Scientist: This site mixes greasy side chains, charged groups and strand backbone. How does an antibody cover the nonpolar parts without leaving the polar ones stripped of water and unpaired? The target is an Imm74 family immunity protein from Bacillales, and the binder is an Fv.

Target sequence: MKIIGTSSYIKIQDFVGKSMIIEGEMIVNGFVAYKSSMTHWEEPNRHIIVSDEDRERLIKAVVEESKNKGFSIEFE

Starting design: VH: EVKLVESGGGLVKPGGSLKLSCTASGIILSRYIMSWVRQIPEKRLEWVASIMRSGSTYYPDSVKGRFTISRDNVRNILYLQMSSLRSEDTALYYCARLSYIDYWGQGTLVTVSS VL: DIVMTQAAFSNPVTLGTSASISCRSTKSVNEGDFYYTFYWYLQKPGQSPQLLIYQISELASGVPDRFSSSGSGTDFTLRISRVEAEDVGVYYCAQEYLARVTFGGGTKLEIK

Co-folded model of the target and the binder:
Amino acid sequence: MKIIGTSSYIKIQDFVGKSMIIEGEMIVNGFVAYKSSMTHWEEPNRHIIVSDEDRERLIKAVVEESKNKGFSIEFE
Amino acid sequence: EVKLVESGGGLVKPGGSLKLSCTASGIILSRYIMSWVRQIPEKRLEWVASIMRSGSTYYPDSVKGRFTISRDNVRNILYLQMSSLRSEDTALYYCARLSYIDYWGQGTLVTVSS
Amino acid sequence: DIVMTQAAFSNPVTLGTSASISCRSTKSVNEGDFYYTFYWYLQKPGQSPQLLIYQISELASGVPDRFSSSGSGTDFTLRISRVEAEDVGVYYCAQEYLARVTFGGGTKLEIK
Repeated sequence: MKIIGTSSYIKIQDFVGKSMIIEGEMIVNGFVAYKSSMTHWEEPNRHIIVSDEDRERLIKAVVEESKNKGFSIEFE
Repeated sequence: EVKLVESGGGLVKPGGSLKLSCTASGIILSRYIMSWVRQIPEKRLEWVASIMRSGSTYYPDSVKGRFTISRDNVRNILYLQMSSLRSEDTALYYCARLSYIDYWGQGTLVTVSS
Repeated sequence: DIVMTQAAFSNPVTLGTSASISCRSTKSVNEGDFYYTFYWYLQKPGQSPQLLIYQISELASGVPDRFSSSGSGTDFTLRISRVEAEDVGVYYCAQEYLARVTFGGGTKLEIK
């Protein structure tokens, strides 16, 4: 999983190449991401439904990847 | 159909205070990082304040301690309280969202002059 | 302090040809910098600014693909293929780092 971070959002890309923008905000040495913004994949995959199970799987993957990169991503 | 409308600009003497408002429709301001950006006529844009969804605020040194960004989540209004105004604060002030999707108002003019 | 530098005017261009607008930052950007992003904005005459490019090279929603952007280190370039009359205006680069935003001085696009 790839993660690109800004002060106001992260962009994730899964192993299949689908990408999602997850809104949030920077905190000291970390980022707080908003689960409620995980509503759709970016084009061309916008038609693919993001289920509650998909969301939880993606959250776990993002949190694990952030530990590997030495900063904290929390979800609210 | 997002619409941001700034108000409260006008003429003020140096050392004075002014409070700008930004009313919003089509978005809930408390869900986004919101900013004030000013433009000196025919000159550069300058970011002057941001407020995070959490309520954390950020300012450049040029206005820090003189300007305060805030919002009223019930009324869906963003504010910029300006004090100790100087002639160099004369500008058109925009309410904006600055992200991968942007929104801007039309601006409200603040003139600081003796 | 971060400074974003642009020439005040582009070389004048003929409609239908391409244009380039440059921006230089005093902050060197490394791939993978967290809390960093880079924007291009267009301000058409009499209008508020509008986003063209975010994250150095990503087109904002609704922006035609004749706009493109690239850059690394301190140097960034916006390119416009097939310039149209509606592209007239001032182009601003901007960067955001640690929630603080800095705009360039703007480059006015001129048509011959």

Colleague: Every structure and binding effect I describe is computed, not measured. Numbering is sequential along each chain, and "heavy" or "light" marks an antibody residue.

Scientist: Light Thr37, in CDR-L1, rests against target Thr6. Should I expect Thr37→Leu to boost binding?

Colleague: No, expect a decline. Leucine's placement is too uncertain to explain it, though a larger, nonpolar side chain may fit poorly here. The starting sequence remains the working design.

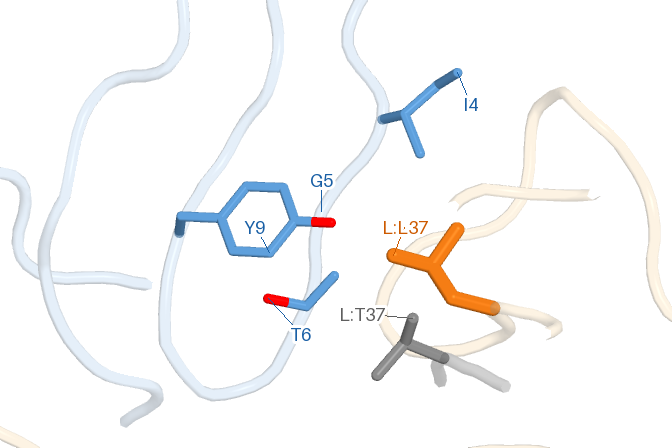
Light Thr37→Leu, with the old side chain gray, the new one orange, and target Ile4, Gly5, Thr6 and Tyr9 blue. Throughout, dashed lines are the polar contacts of just the one model drawn; the discussion ignores those that don't recur across predictions.

Scientist: Heavy Arg97, in CDR-H3, forms a salt bridge with target Glu23. Light Phe34, in CDR-L1, nestles against target Gly5, Ile10, Phe31 and Phe71. Does a variant with heavy Arg97→Asp and light Phe34→Leu bind less well than the working design?

Colleague: Yes, far less well in the prediction, and neither new residue can be placed reliably. Aspartate could repel target Glu23, and leucine could underfill the hydrophobic patch, but their effects can't be separated.

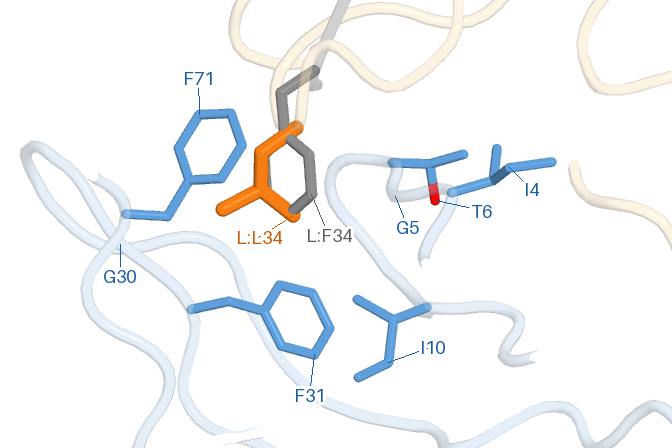
Light Phe34→Leu with target Gly5, Ile10, Phe31 and Phe71.

Scientist: Light Tyr35 pairs backbones with target Gly5, touches target Met26, and hydrogen-bonds to the target backbone at Ile27 and Gly30. Does Tyr35→Trp reduce affinity?

Colleague: No, predicted affinity stays about the same. On the target, tryptophan keeps the Gly5 pairing and lies against Gly5, Thr6, Met26, Gly30 and Phe31. Broader packing may offset the lost bonds to Ile27 and Gly30. Tyrosine stays.

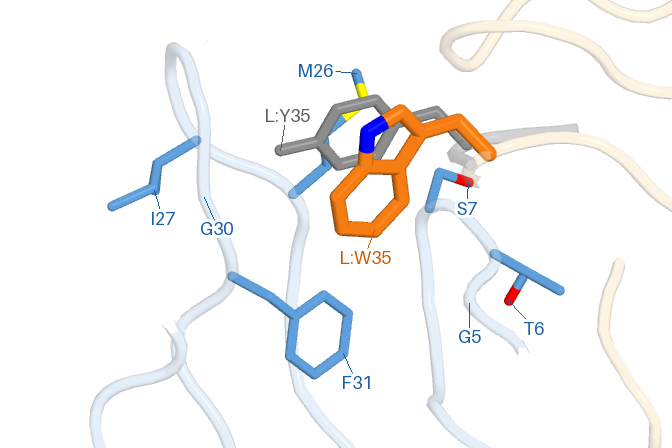
Light Tyr35→Trp with target Gly5, Met26, Ile27 and Gly30.

Scientist: Heavy Met52, in CDR-H2, lies against target Glu25 and Met26. Does Met52→Phe impair binding?

Colleague: No, it improves modelled binding and joins the working design. The ring meets target Ser7 and Glu25, while light Tyr35 gains contact with target Phe71. A rigid, flat side chain may fit well enough to outweigh hydrogen bonds lost elsewhere to target Ser7, Ser8 and Glu25.

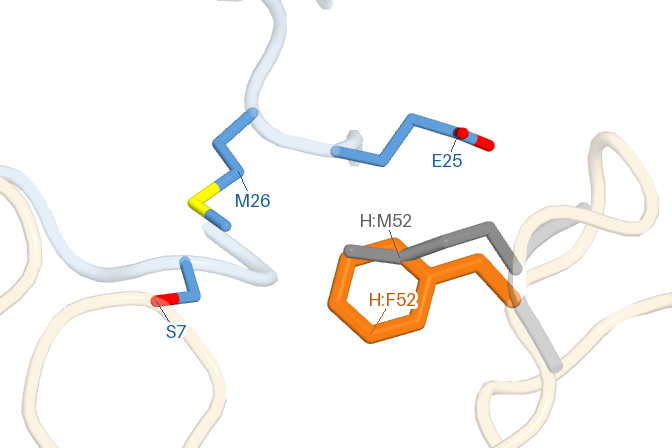
Heavy Met52→Phe with target Ser7, Glu25 and Met26.

Scientist: Light Phe34 now touches target Ile73 along with its earlier partners. Does Phe34→Tyr favour binding or disfavour it?

Colleague: It is predicted to disfavour it. Of those partners, only target Phe71 remains. The added hydroxyl probably suits this hydrophobic patch poorly and displaces the ring.

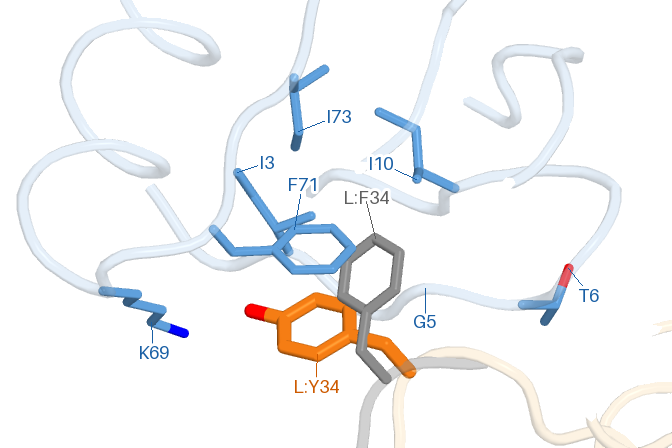
Light Phe34→Tyr with target Gly5, Ile10, Phe71 and Ile73.

Scientist: Light Glu58, in CDR-L2, makes a salt bridge with target Lys11. Should I expect Glu58→Ile to strengthen binding?

Colleague: No, expect it to weaken. Isoleucine only grazes the lysine and cannot balance its charge. That loss seems to outweigh a regained hydrogen bond between light Glu96 and target Ser7.

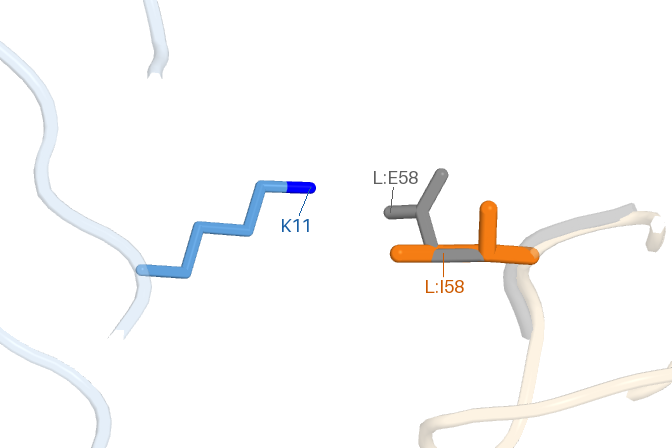
Light Glu58→Ile with target Lys11.

Scientist: Light Phe34 still sits among target Gly5, Ile10, Phe31, Phe71 and Ile73. Does the Phe34→Val variant bind less well than the working design?

Colleague: Yes, its computed binding is far weaker. Valine reaches only target Phe71 and is probably too short to fill the space. New contacts from heavy Tyr32 and light Tyr35 don't rescue the design.

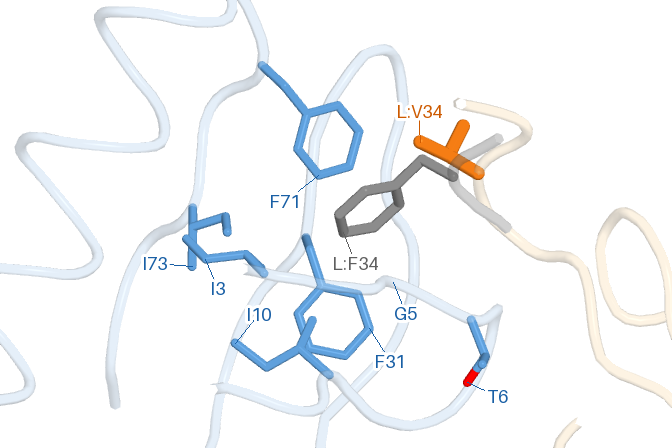
Light Phe34→Val with target Ile10, Phe31, Phe71 and Ile73.

Scientist: Heavy Ile33, in CDR-H1, leans on target Ser8. Does Ile33→Tyr reduce affinity?

Colleague: No, it raises predicted affinity and is carried forward. Tyrosine still contacts target Ser8, heavy Phe52 now does too, and light Tyr35 gains a backbone hydrogen bond to target Ser7. The ring may help seat the antibody around this serine loop.

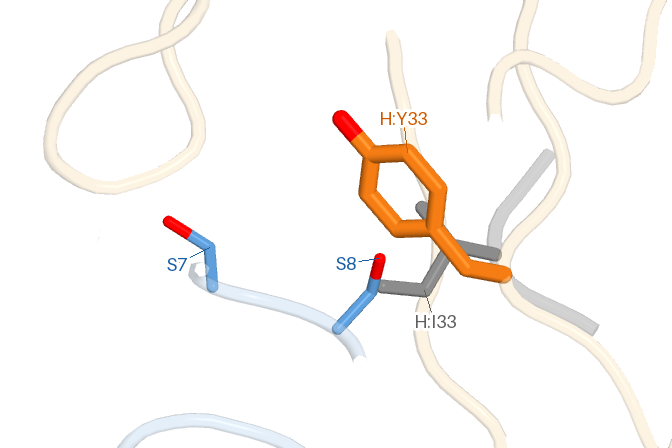
Heavy Ile33→Tyr with target Ser7 and Ser8.

Scientist: Heavy Phe52 now covers target Ser7, Ser8 and Glu25, and heavy Ser54 hydrogen-bonds to that glutamate through backbone and side chain. Do Phe52→Leu and Ser54→Asp together impair binding?

Colleague: Yes, modelled binding is greatly impaired. Leucine contacts target Glu25 and Met26, as methionine did. Aspartate keeps the backbone bond but puts a negative charge beside target Glu25. Repulsion and loss of the ring are both plausible causes.

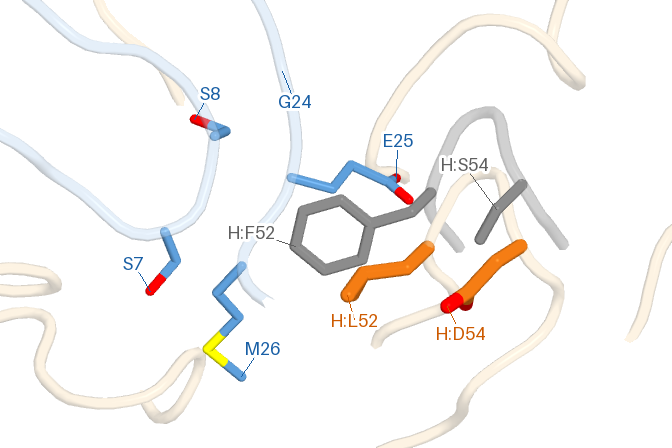
Heavy Phe52→Leu and Ser54→Asp with target Ser7, Ser8, Glu25 and Met26.

Scientist: Heavy Ser56 just brushes target Glu25, while light Tyr54, in the framework, hydrogen-bonds to target Glu42. Does combining heavy Ser56→Asn with light Tyr54→Phe favour binding or disfavour it?

Colleague: Neither, the prediction suggests, so the pair isn't adopted. Asparagine stays at the fringe of target Glu25, and phenylalanine trades the hydrogen bond for contact with target Ile21, perhaps an even exchange.

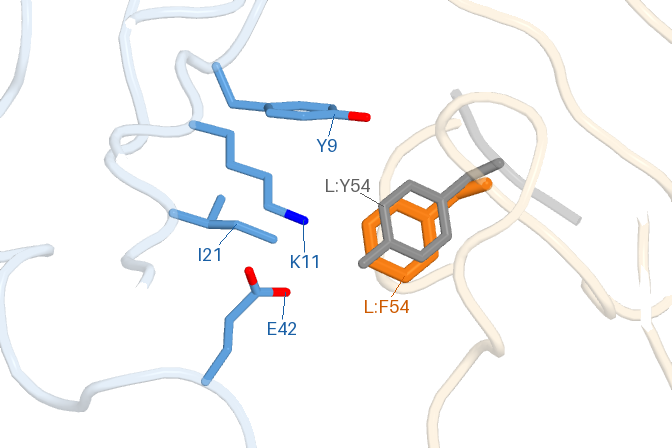
Light Tyr54→Phe with target Tyr9, Lys11, Ile21 and Glu42.

Scientist: Heavy Tyr32 scarcely reaches target Glu23. Should I expect a boost from Tyr32→His?

Colleague: No, expect little change, and tyrosine stays. Histidine hydrogen-bonds to target Glu23, but that may only repay the cost of shedding water from the polar groups.

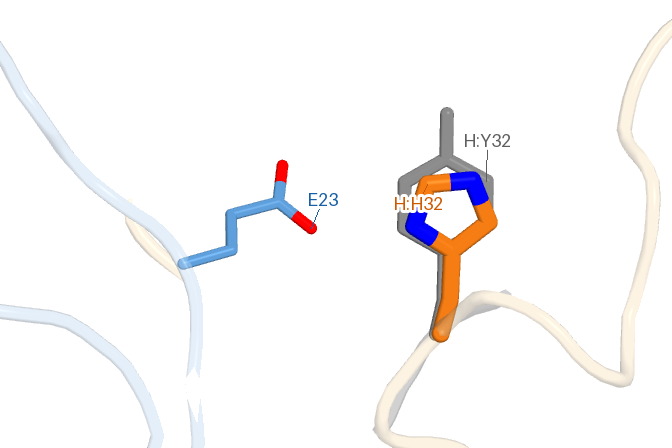
Heavy Tyr32→His with target Glu23.

Scientist: Light Tyr35 now hydrogen-bonds to target Gly5, Ser7, Ile27 and Gly30, and rests on target Met26 and Phe71. Does the Tyr35→Thr variant bind less well?

Colleague: Yes, it is predicted to. Threonine retains only a glancing contact with target Met26, and heavy Tyr58 and light Ala99 lose hold of that methionine. Since tryptophan is tolerated, a large ring seems to be what holds this region together.

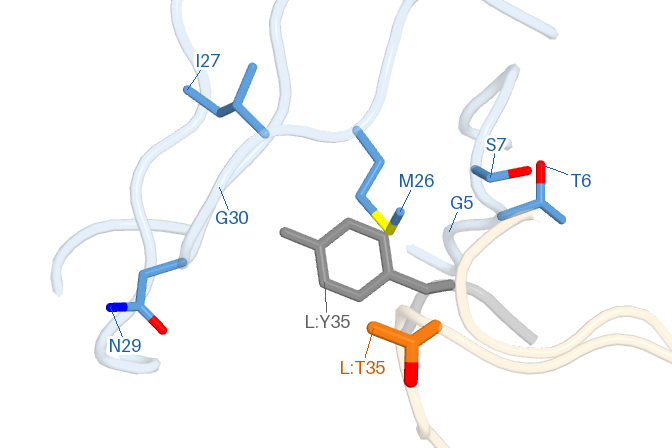
Light Tyr35→Thr with target Gly5, Ser7, Met26, Ile27 and Gly30.

Scientist: Light Phe34 contacts target Gly5, Ile10, Phe31 and Phe71, and light Leu98, in CDR-L3, contacts target Met26. Does pairing Phe34→Val with Leu98→Met reduce affinity?

Colleague: Yes, computed affinity falls. Valine again reaches only target Phe71, and methionine skims target Ser7 and Met26. The earlier valine design points to the missing ring as a cause, leaving methionine's own effect unclear.

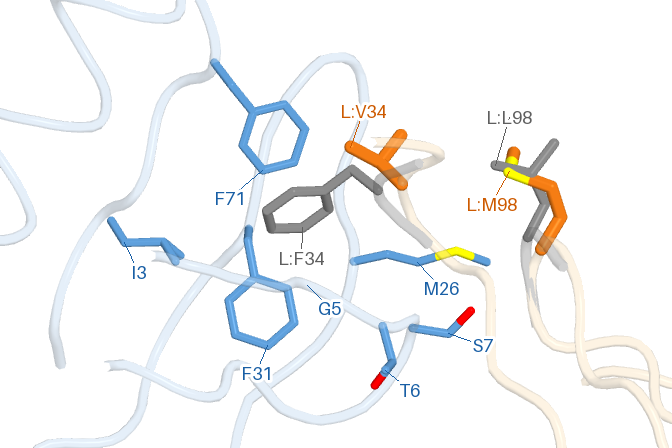
Light Phe34→Val and Leu98→Met with target Ser7, Met26, Phe31 and Phe71.

Scientist: Heavy Arg53 lies against target Tyr34. Does Arg53→Lys impair binding?

Colleague: No, predicted binding is left essentially intact. Lysine meets the same ring, suggesting that either long, positive side chain serves. The working design keeps arginine.

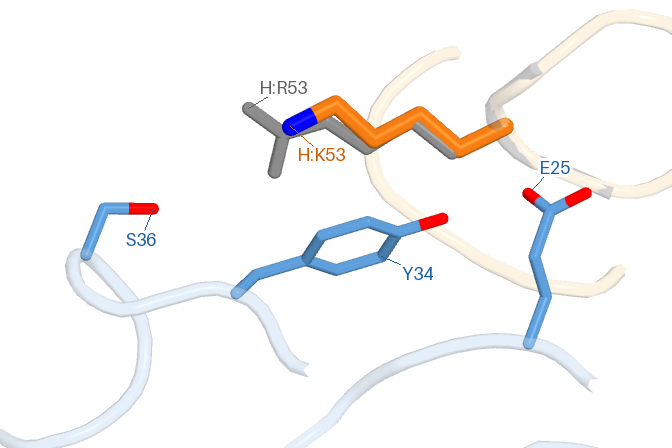
Heavy Arg53→Lys with target Glu25, Tyr34 and Ser36.

Scientist: With heavy Tyr33 in place, light Phe34 still occupies the patch around target Ile10, Phe31 and Phe71. Does Phe34→Tyr favour binding or disfavour it in this setting?

Colleague: The prediction again goes against it. Tyrosine finds a hydrogen bond to the backbone of target Lys69 but keeps only target Phe71 as a packing partner. The bond apparently can't replace the lost hydrophobic contact.

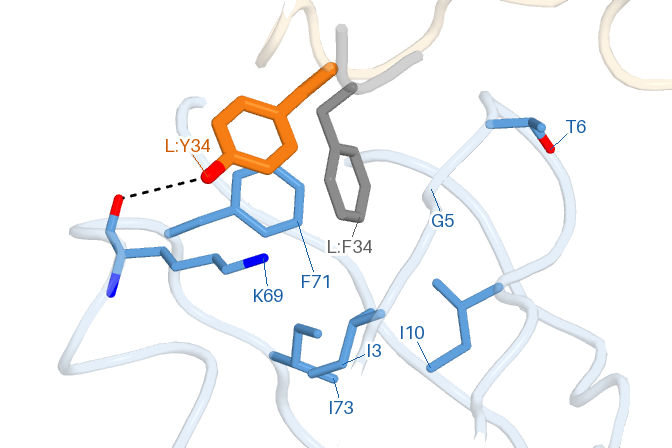
Light Phe34→Tyr with target Gly5, Ile10, Lys69 and Phe71.

Scientist: Light Thr37 rests on target Thr6, and light Glu96, in CDR-L3, now hardly meets target Ser7 and Ser8. Should I expect Thr37→Asp with Glu96→Asp to boost binding?

Colleague: Yes, a boost is predicted, and both mutations are kept. Light Asp37 contacts target Thr6 and Tyr9, replacing light Gln55 as that tyrosine's hydrogen-bond partner. Light Asp96 hydrogen-bonds to target Ser7. Light Tyr36 gains a backbone pairing with target Gly5, while light Tyr35 loses its bond to target Ser7. Short acceptors may suit this hydroxyl-rich stretch, though neither mutation can take the credit alone.

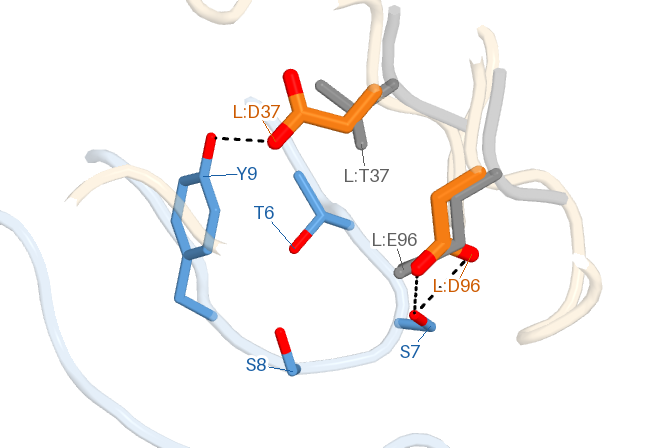
Light Thr37→Asp and Glu96→Asp with target Thr6, Ser7, Ser8 and Tyr9.

Scientist: Which design comes out best overall?

Colleague: The one carrying heavy Ile33→Tyr and Met52→Phe with light Thr37→Asp and Glu96→Asp. It is predicted to bind far better than the start, and its interface is modelled with confidence.

Final design: VH: EVKLVESGGGLVKPGGSLKLSCTASGIILSRYYMSWVRQIPEKRLEWVASIFRSGSTYYPDSVKGRFTISRDNVRNILYLQMSSLRSEDTALYYCARLSYIDYWGQGTLVTVSS VL: DIVMTQAAFSNPVTLGTSASISCRSTKSVNEGDFYYDFYWYLQKPGQSPQLLIYQISELASGVPDRFSSSGSGTDFTLRISRVEAEDVGVYYCAQDYLARVTFGGGTKLEIK

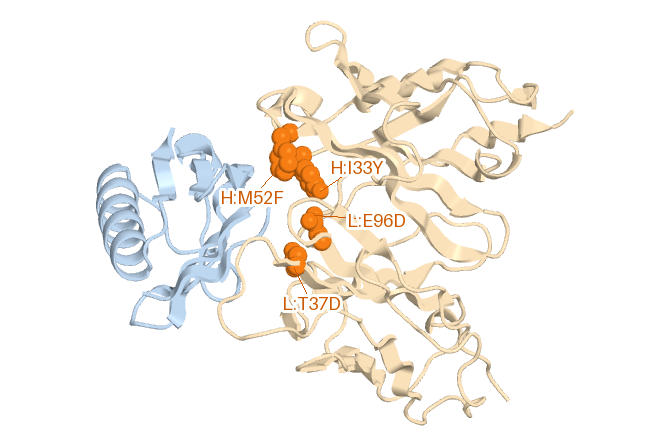
The final complex, with the target pale blue, the binder pale orange and side chains that differ from the start as orange spheres.

Scientist: So what does this target want from a binder?

Colleague: The predictions favour aromatic rings at several positions. Phenylalanine at light 34 covers the patch around target Ile10, Phe31 and Phe71. Tyrosine or tryptophan at light 35 lies on target Met26 and pairs backbones with target Gly5. Heavy Tyr33 and Phe52 sit against the target's serine loop.

Around these, they favour matched polar groups, namely light Glu58 opposite target Lys11, and light Asp37 and Asp96 together near target Tyr9 and Ser7. Heavy Arg97 and Ser54 remain as partners for target Glu23 and Glu25, although neither is mutated alone. Conservative changes at heavy 32, 53 and 56 and light 54 appear tolerated, without gain.

For predicted binding, avoid shrinking the rings at light 34 or 35, adding a hydroxyl at light 34, or putting aliphatic side chains like leucine at light 37 or isoleucine at light 58. Acids facing the target's Glu23 or Glu25 also look unfavourable, though that evidence comes only from paired mutations.